The starting design was a nanobody modelled against the phage replisome organizer N-terminal domain-containing protein from Lactococcus, and it sat across two stretches of that target, using all three CDR loops and part of its framework.

Target sequence: MVEISWIKLSVNIFDDEKMKLIDEMPENDAIFRIWVYLLSLAGKTNDSGLVYLSNHIPYTDEMISALCNRPVSTVRLALKTFRDFGLIEIYDNNMIGISNWEKHQNIDGMV

Starting nanobody: EVQLVESGGGVVQPGGSLRLSCVASRITVSSHLMAWYRQTPGNQRDWLATIGTSGLTLYADSVKGRFTVSRDNAKNTVYLQMNSLRPEDTALYYCRDWNYDYWGQGTLVTVSS

Co-folded model of the target and the binder:
Amino acid sequence: MVEISWIKLSVNIFDDEKMKLIDEMPENDAIFRIWVYLLSLAGKTNDSGLVYLSNHIPYTDEMISALCNRPVSTVRLALKTFRDFGLIEIYDNNMIGISNWEKHQNIDGMV
Amino acid sequence: EVQLVESGGGVVQPGGSLRLSCVASRITVSSHLMAWYRQTPGNQRDWLATIGTSGLTLYADSVKGRFTVSRDNAKNTVYLQMNSLRPEDTALYYCRDWNYDYWGQGTLVTVSS
């Protein structure tokens, strides 16, 4: 699989209703930072928006907490928010996937 | 401490309407993100709608166009107006303070033909 070094980010990201609601949350800056971190991981994995370690090992909330240097409670809030808003899927095996990844990277950018 | 009390649930026919209320204490609803969820037995709670501090609203696809979230700041109350109800809307409905992860006890909505 070809590695990519860049991901698209829509210039309208801060006009999106989901992002506007996130901006109203406590810890909104940490939540947004975690969002960007997940996008970067999905880009490095380069597998249709999936976010995993080698051998398809899913990230845990504790792993993301350590990688982002944010409390696990903040990561759990972020992941729940992203799932509720349809920004990510969390599968039965705890694999995280960025919703509509192919559309966002090929046409509209991430939002 | 913080209490959220839902009311307005009941039994309605398909196609009917209900308005749910969530009265809050010890928080100001206009300063928090407030949300509605529902739960059927054996399933996790499903997010339905959120109203932000600015009044911005967001809806799950399953209820968009049929449900409306609103609030009355003078009464410190959040509402869920549910129209065109269907049997699959039968559930226990919860109000949630998104900022601090507080939940109400729920109000039961039954839609039966």
């Amino acid at each position: 699989m070809v590695e990519i070094s860049w991901i698209k980010l829509s210039v309208n990201i801060f006009d999106d209703e989901k992002m506007k609601l996130i901006d109203e949350m406590p810890e909104n800056d940490a939540i947004f930072r975690i969002w960007v971190y997940l996008l970067s991981l999905a880009g490095k994995t380069n597998d249709s928006g999936l976010v995993y370690l080698s051998n398809h090992i899913p990230y845990t909330d504790e792993m993301i907490s350590a990688l982002c240097n944010r409390p696990v409670s903040t990561v759990r809030l972020a992941l729940k928010t992203f799932r509720d808003f349809g920004l990510i899927e969390i599968y039965d095996n705890n694999m995280i996937g960025i919703s509509n990844w192919e559309k966002h990277q090929n046409i509209d950018g991430m939002v | 401490e913080v209490q959220l009390v839902e009311s307005g649930g009941g039994v309605v026919q398909p196609g009917g309407s209900l308005r749910l209320s969530c009265v809050a204490s010890r928080i100001t609803v206009s300063s928090h993100l407030m949300a509605w969820y529902r739960q059927t037995p054996g399933n996790q709670r499903d997010w339905l709608a959120t109203i932000g501090t600015s009044g911005l609203t967001l809806y799950a696809d399953s209820v968009k166009g049929r449900f409306t979230v609103s609030r009355d700041n003078a009464k410190n109350t959040v509402y869920l107006q549910m129209n065109s109800l269907r049997p699959e809307d039968t559930a226990l409905y919860y109000c949630r303070d998104w900022n601090y992860d507080y939940w109400g006890q729920g109000t039961l909505v039954t839609v039966s033909s």

All structures and binding effects described here were computed, and none was measured. Numbering runs sequentially along each chain and follows no antibody scheme.

One stretch of the target ran from helical E17 to the loop residues M25 and P26, and the other was the helix carrying K80, T81, D84 and F85. The nanobody's L33, T50, L56 and L58 gathered around target L21, while its T53 and S54 hydrogen-bonded to E24. Framework residues Y37 and W47 lay against D84, with W47 also reaching F85. From CDR3, R96 sat beside K80, W98 rested on M25, T81 and F85, and N99 met P26. Below, substitutions are always in the nanobody, and each was compared with the working design, the best one so far.

In the first round, W98→L lowered predicted affinity. The tryptophan in CDR3 had bridged target M25, T81 and F85, whereas leucine kept no steady contact, and a backbone hydrogen bond between binder S54 and target E24 also disappeared. Leucine is hydrophobic too, but probably lacked the reach and flat face to cover this patch. W98 stayed.

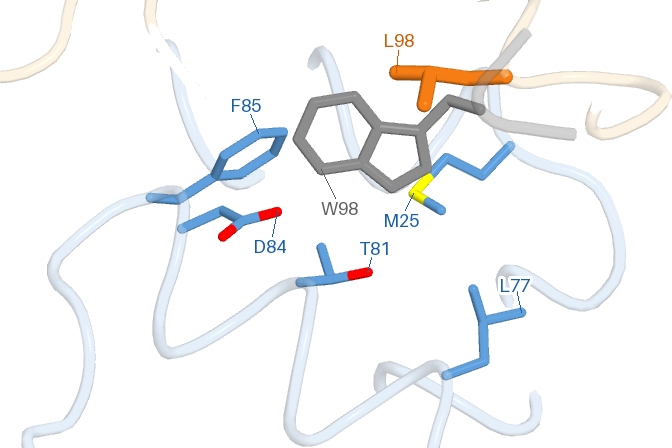
W98→L near target M25, T81 and F85, with the old side chain gray, the new one orange and target residues blue. Only one of the repeated predictions is pictured each time, with dashes for its possible hydrogen bonds; the text counts only contacts that most of the models share.

T53→V, in CDR2, was predicted to be harmless, with no real gain. Valine resembles threonine in shape but has no hydroxyl, so the side-chain hydrogen bond to target E24 vanished while the backbone one survived. That hydroxyl seemed dispensable, though the working design kept it.

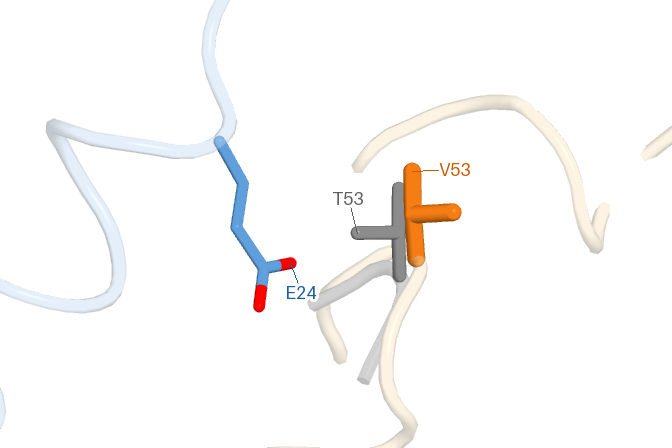
T53→V beside target E24.

With N99→Q, predicted affinity rose. The asparagine in CDR3 had rested on target P26, the longer glutamine only grazed it, and binder L33 lost its contact with target L21. These changes did not explain the gain. Q99 was carried forward.

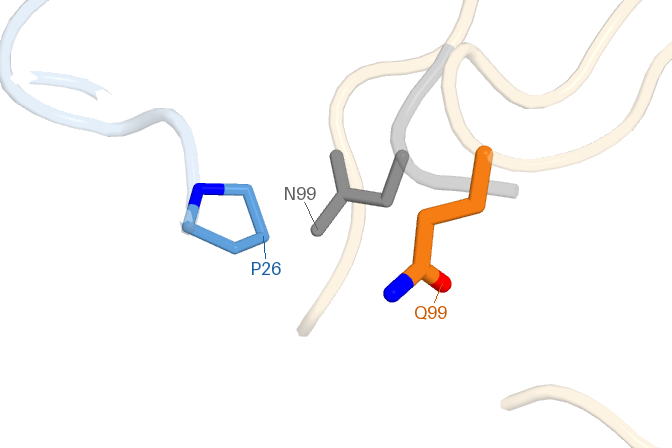
N99→Q beside target P26.

The fourth round brought W98→Y, which was predicted to be helpful. In the working design, tryptophan had lain on target M25, T81 and F85 and hydrogen-bonded to T81. Tyrosine instead lay on T81 and D84 and hydrogen-bonded to D84. Elsewhere, binder L33 regained target L21, Y37 gained a hydrogen bond to K80, and T50 met F85. The smaller ring may have let the surrounding interface settle more closely. Y98 joined Q99 in the working design.

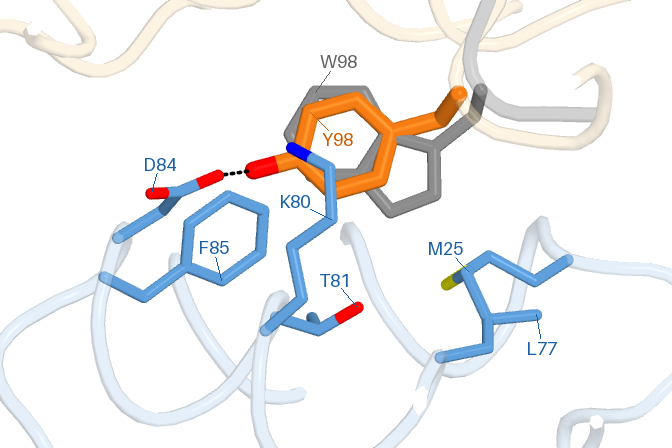
W98→Y among target M25, T81, D84 and F85.

Y98→F left predicted affinity about the same. Without the hydroxyl, the hydrogen bond to target D84 was gone, but phenylalanine touched M25, T81, D84 and F85 and made a backbone hydrogen bond with K80. Binder L33 and T50 lost their contacts with L21 and F85, respectively. The even trade suggested that the ring mattered more than its hydroxyl. Tyrosine was retained.

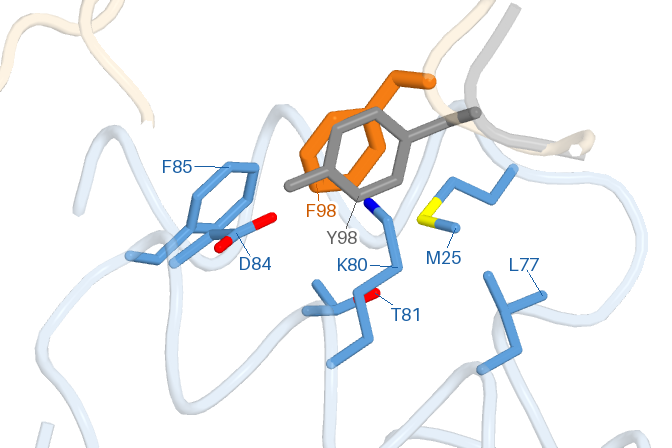
Y98→F among target M25, K80, T81, D84 and F85.

Next came S30→G in CDR1, predicted to be neutral. Neither serine nor glycine made steady contact with the target, so there was little at the interface to gain or lose. The substitution was not kept.

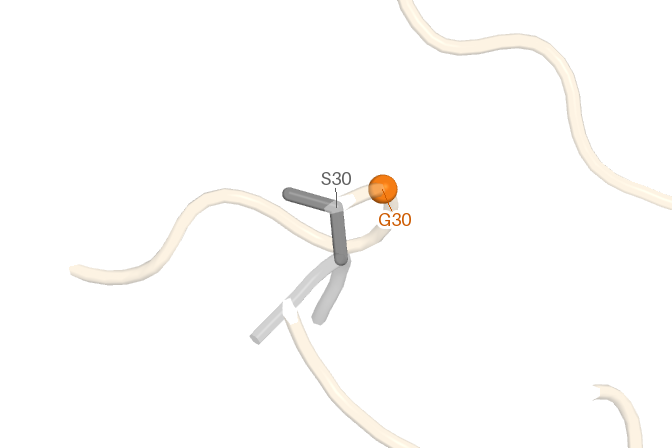
S30→G, with no target residue close enough to be drawn.

After L33→D, also in CDR1, predicted affinity fell sharply. Leucine had nestled against target L21, E24 and M25, and the variant could not be placed on the target with confidence. Aspartate would put a negative charge against two hydrophobic side chains and next to the acidic E24, a likely reason for the loss. L33 remained.

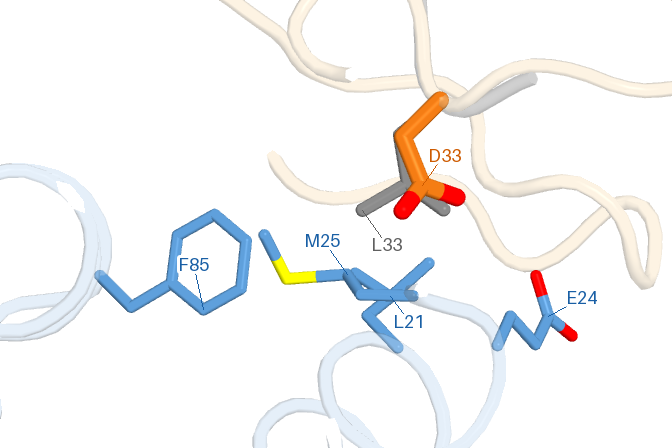
L33→D near target L21, E24 and M25, with the variant laid onto the earlier design's pose.

Round eight tested Y98→I, and predicted affinity was much lower. Tyrosine's contacts with target T81 and D84 gave way to a faint touch on M25. The hydrogen bond from binder Y37 to K80 and the contact of T50 with F85 went as well. A compact, branched side chain apparently could not stand in for the ring, and the working design was unchanged.

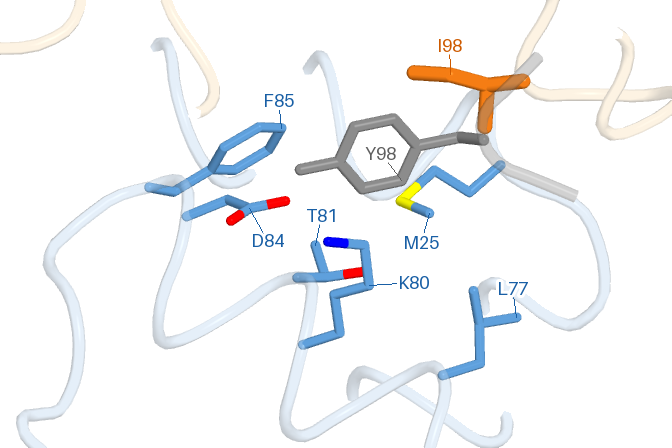
Y98→I among target M25, T81, D84 and F85.

Y98→V was predicted to be very harmful. Valine rested on target M25 but reached neither T81 nor D84. Binder T53 gained some packing against E24, while the L33–L21, Y37–K80 and T50–F85 contacts between binder and target were lost. Together with leucine and isoleucine, this suggested that hydrophobicity alone was not enough at position 98. Tyrosine stayed.

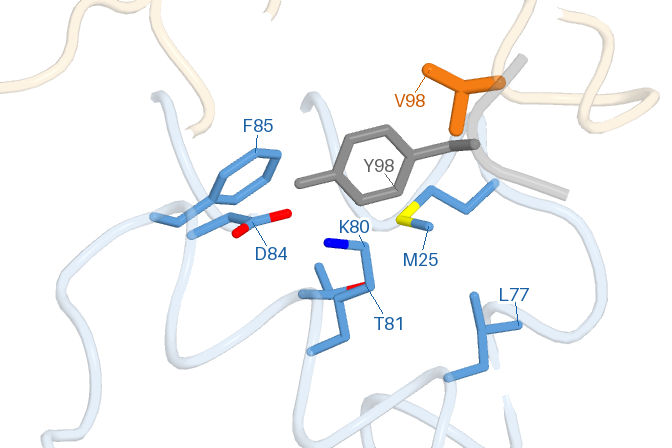
Y98→V among target M25, T81, D84 and F85.

For G52→Q in CDR2, predicted affinity fell steeply. Glycine had lightly brushed target L21 and E24, and with glutamine no reliable binding arrangement emerged. A glycine with few contacts can still matter, because it leaves room and permits backbone shapes that other residues resist. Either role could have been at stake here, and G52 was kept.

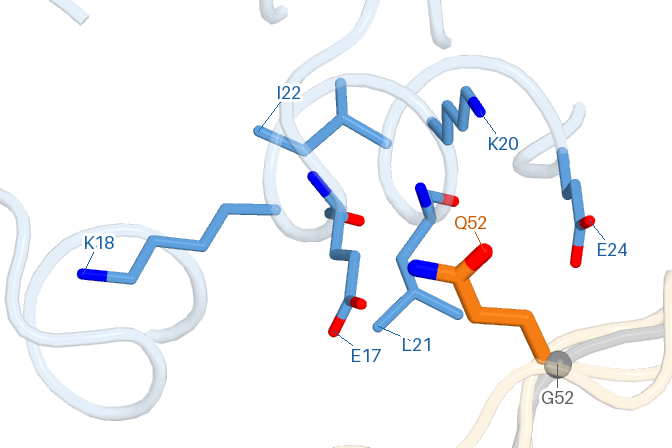
G52→Q near target K20, L21 and E24, with the variant laid onto the earlier design's pose.

Predicted affinity was lower with L56→S. This CDR2 leucine had leaned on target K20 and L21, while serine only skimmed L21 and E24. Lysine's long hydrocarbon stem offers a packing surface despite its charged tip, and a small polar residue probably left that surface and L21 less well covered. The leucine stayed.

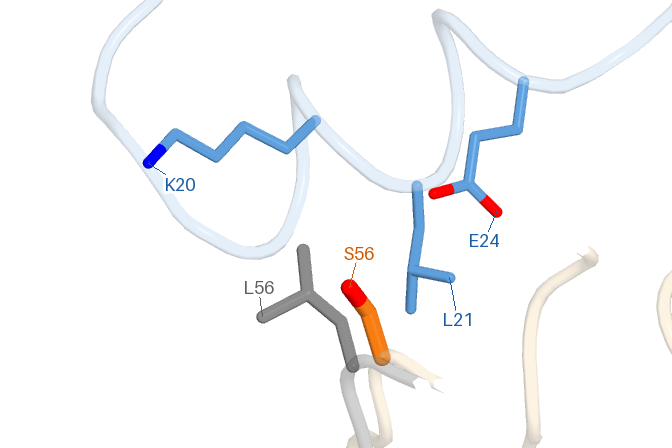
L56→S near target K20, L21 and E24.

In round twelve, Y98→R was predicted to be strongly harmful. Where tyrosine had engaged target T81 and D84, the arginine variant gave no dependable model of the complex. Arginine might seem a natural partner for D84, but it would trade a rigid ring for a flexible cation near target K80 and binder R96. That may have outweighed any attraction, and Y98 was retained.

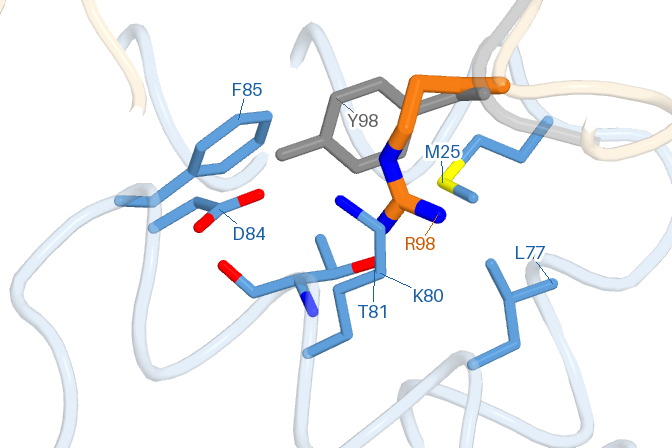
Y98→R near target K80, T81 and D84, with the variant laid onto the earlier design's pose.

The charge reversal R96→D in CDR3 left predicted affinity essentially level. Arginine had placed a positive charge near target K80, and aspartate formed a salt bridge with it. Binder Y98 gained L77 and K80 but lost T81, while Y37 lost its hydrogen bond to K80 and W47 its contact with F85. Those losses may have offset the better charge pairing. R96 remained.

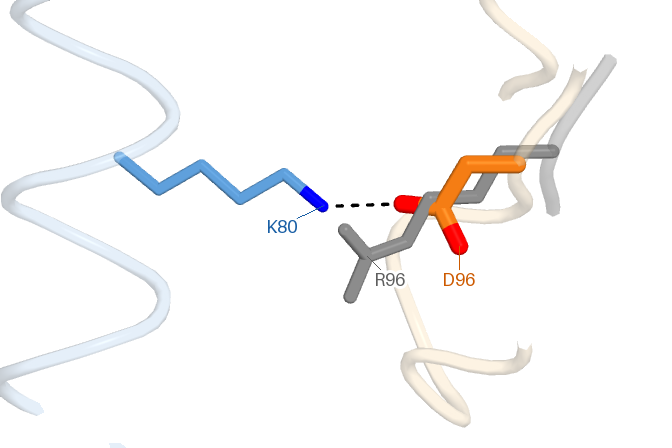
R96→D beside target K80.

With L58→N in CDR2, predicted affinity was far lower. Leucine had linked both stretches of the target by touching K18, L21 and F85, and the asparagine variant had no trustworthy placement. Asparagine is not much smaller, so its polar amide was the likelier problem on this largely nonpolar surface. The substitution was discarded.

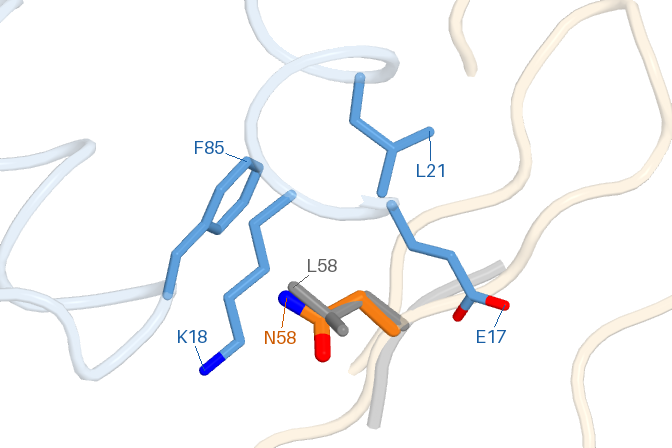
L58→N near target K18, L21 and F85.

L58→W also made predicted affinity fall a long way. Again the leucine's contacts with target K18, L21 and F85 gave way to an uncertain complex. Tryptophan is hydrophobic but much bulkier, so the two results together implied that this site needed both nonpolar character and modest size. L58 stayed.

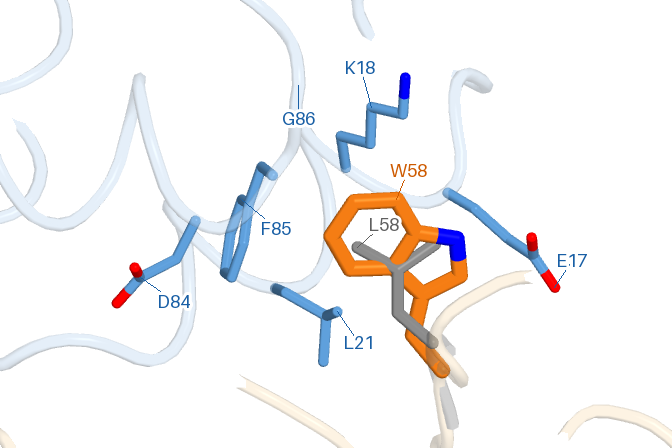
L58→W near target K18, L21 and F85.

S54→W, in CDR2, was predicted to be harmless but no improvement. Serine had hydrogen-bonded to target E24 through both backbone and side chain, and tryptophan hardly touched it. Binder Y37 swapped its hydrogen bond to K80 for packing, L33 lost L21, and Y98 lost T81. The contacts did not show why so much loss was tolerated. Serine was kept.

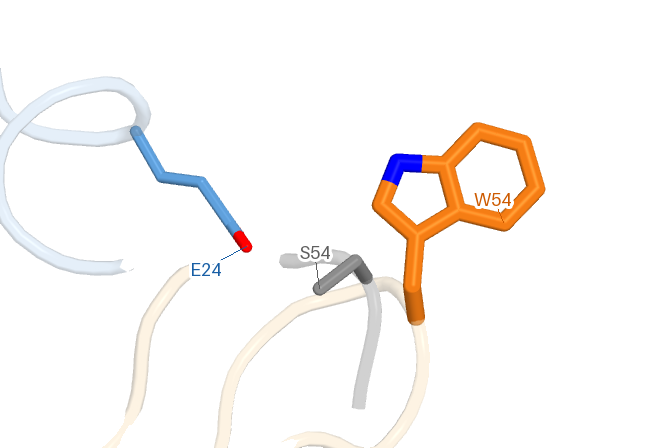
S54→W beside target E24.

The best design overall was therefore the one from round four, carrying W98→Y and N99→Q. Its predicted affinity was much higher than the starting nanobody's, although its interface was modelled with only moderate confidence.

Final nanobody: EVQLVESGGGVVQPGGSLRLSCVASRITVSSHLMAWYRQTPGNQRDWLATIGTSGLTLYADSVKGRFTVSRDNAKNTVYLQMNSLRPEDTALYYCRDYQYDYWGQGTLVTVSS

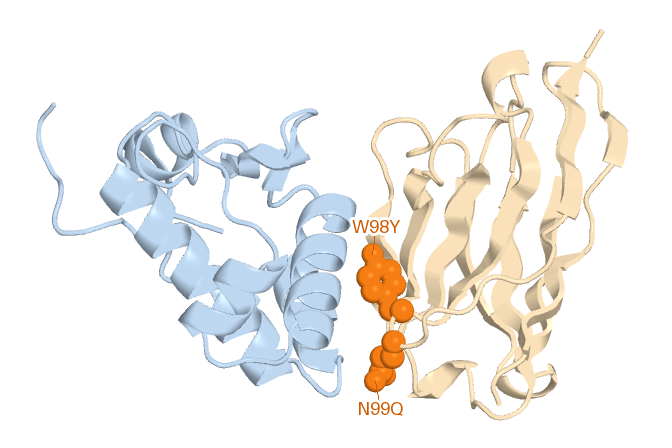
The whole final complex, with the target pale blue, the nanobody pale orange and the side chains changed by W98→Y and N99→Q as orange spheres.

Against this target, the predictions favored a close nonpolar fit over L21, M25 and F85, supplied by binder leucines at 33, 56 and 58, with glycine at 52. They favored an aromatic ring at binder position 98 against target T81 and D84, with tyrosine and phenylalanine about equal and tyrosine ahead of tryptophan. Glutamine was preferred to asparagine at 99, for unclear reasons. Binder Y37 and W47 also lay against D84 but were never varied. Polar pairings counted for less: the hydrogen bonds from the side chains at 53 and 54 to target E24 could each be given up, and a salt bridge to K80 brought no net gain. The choices to avoid, by these predictions, were polar or charged replacements for the three leucines, added bulk at 52 or 58, and aliphatic or positively charged side chains at 98.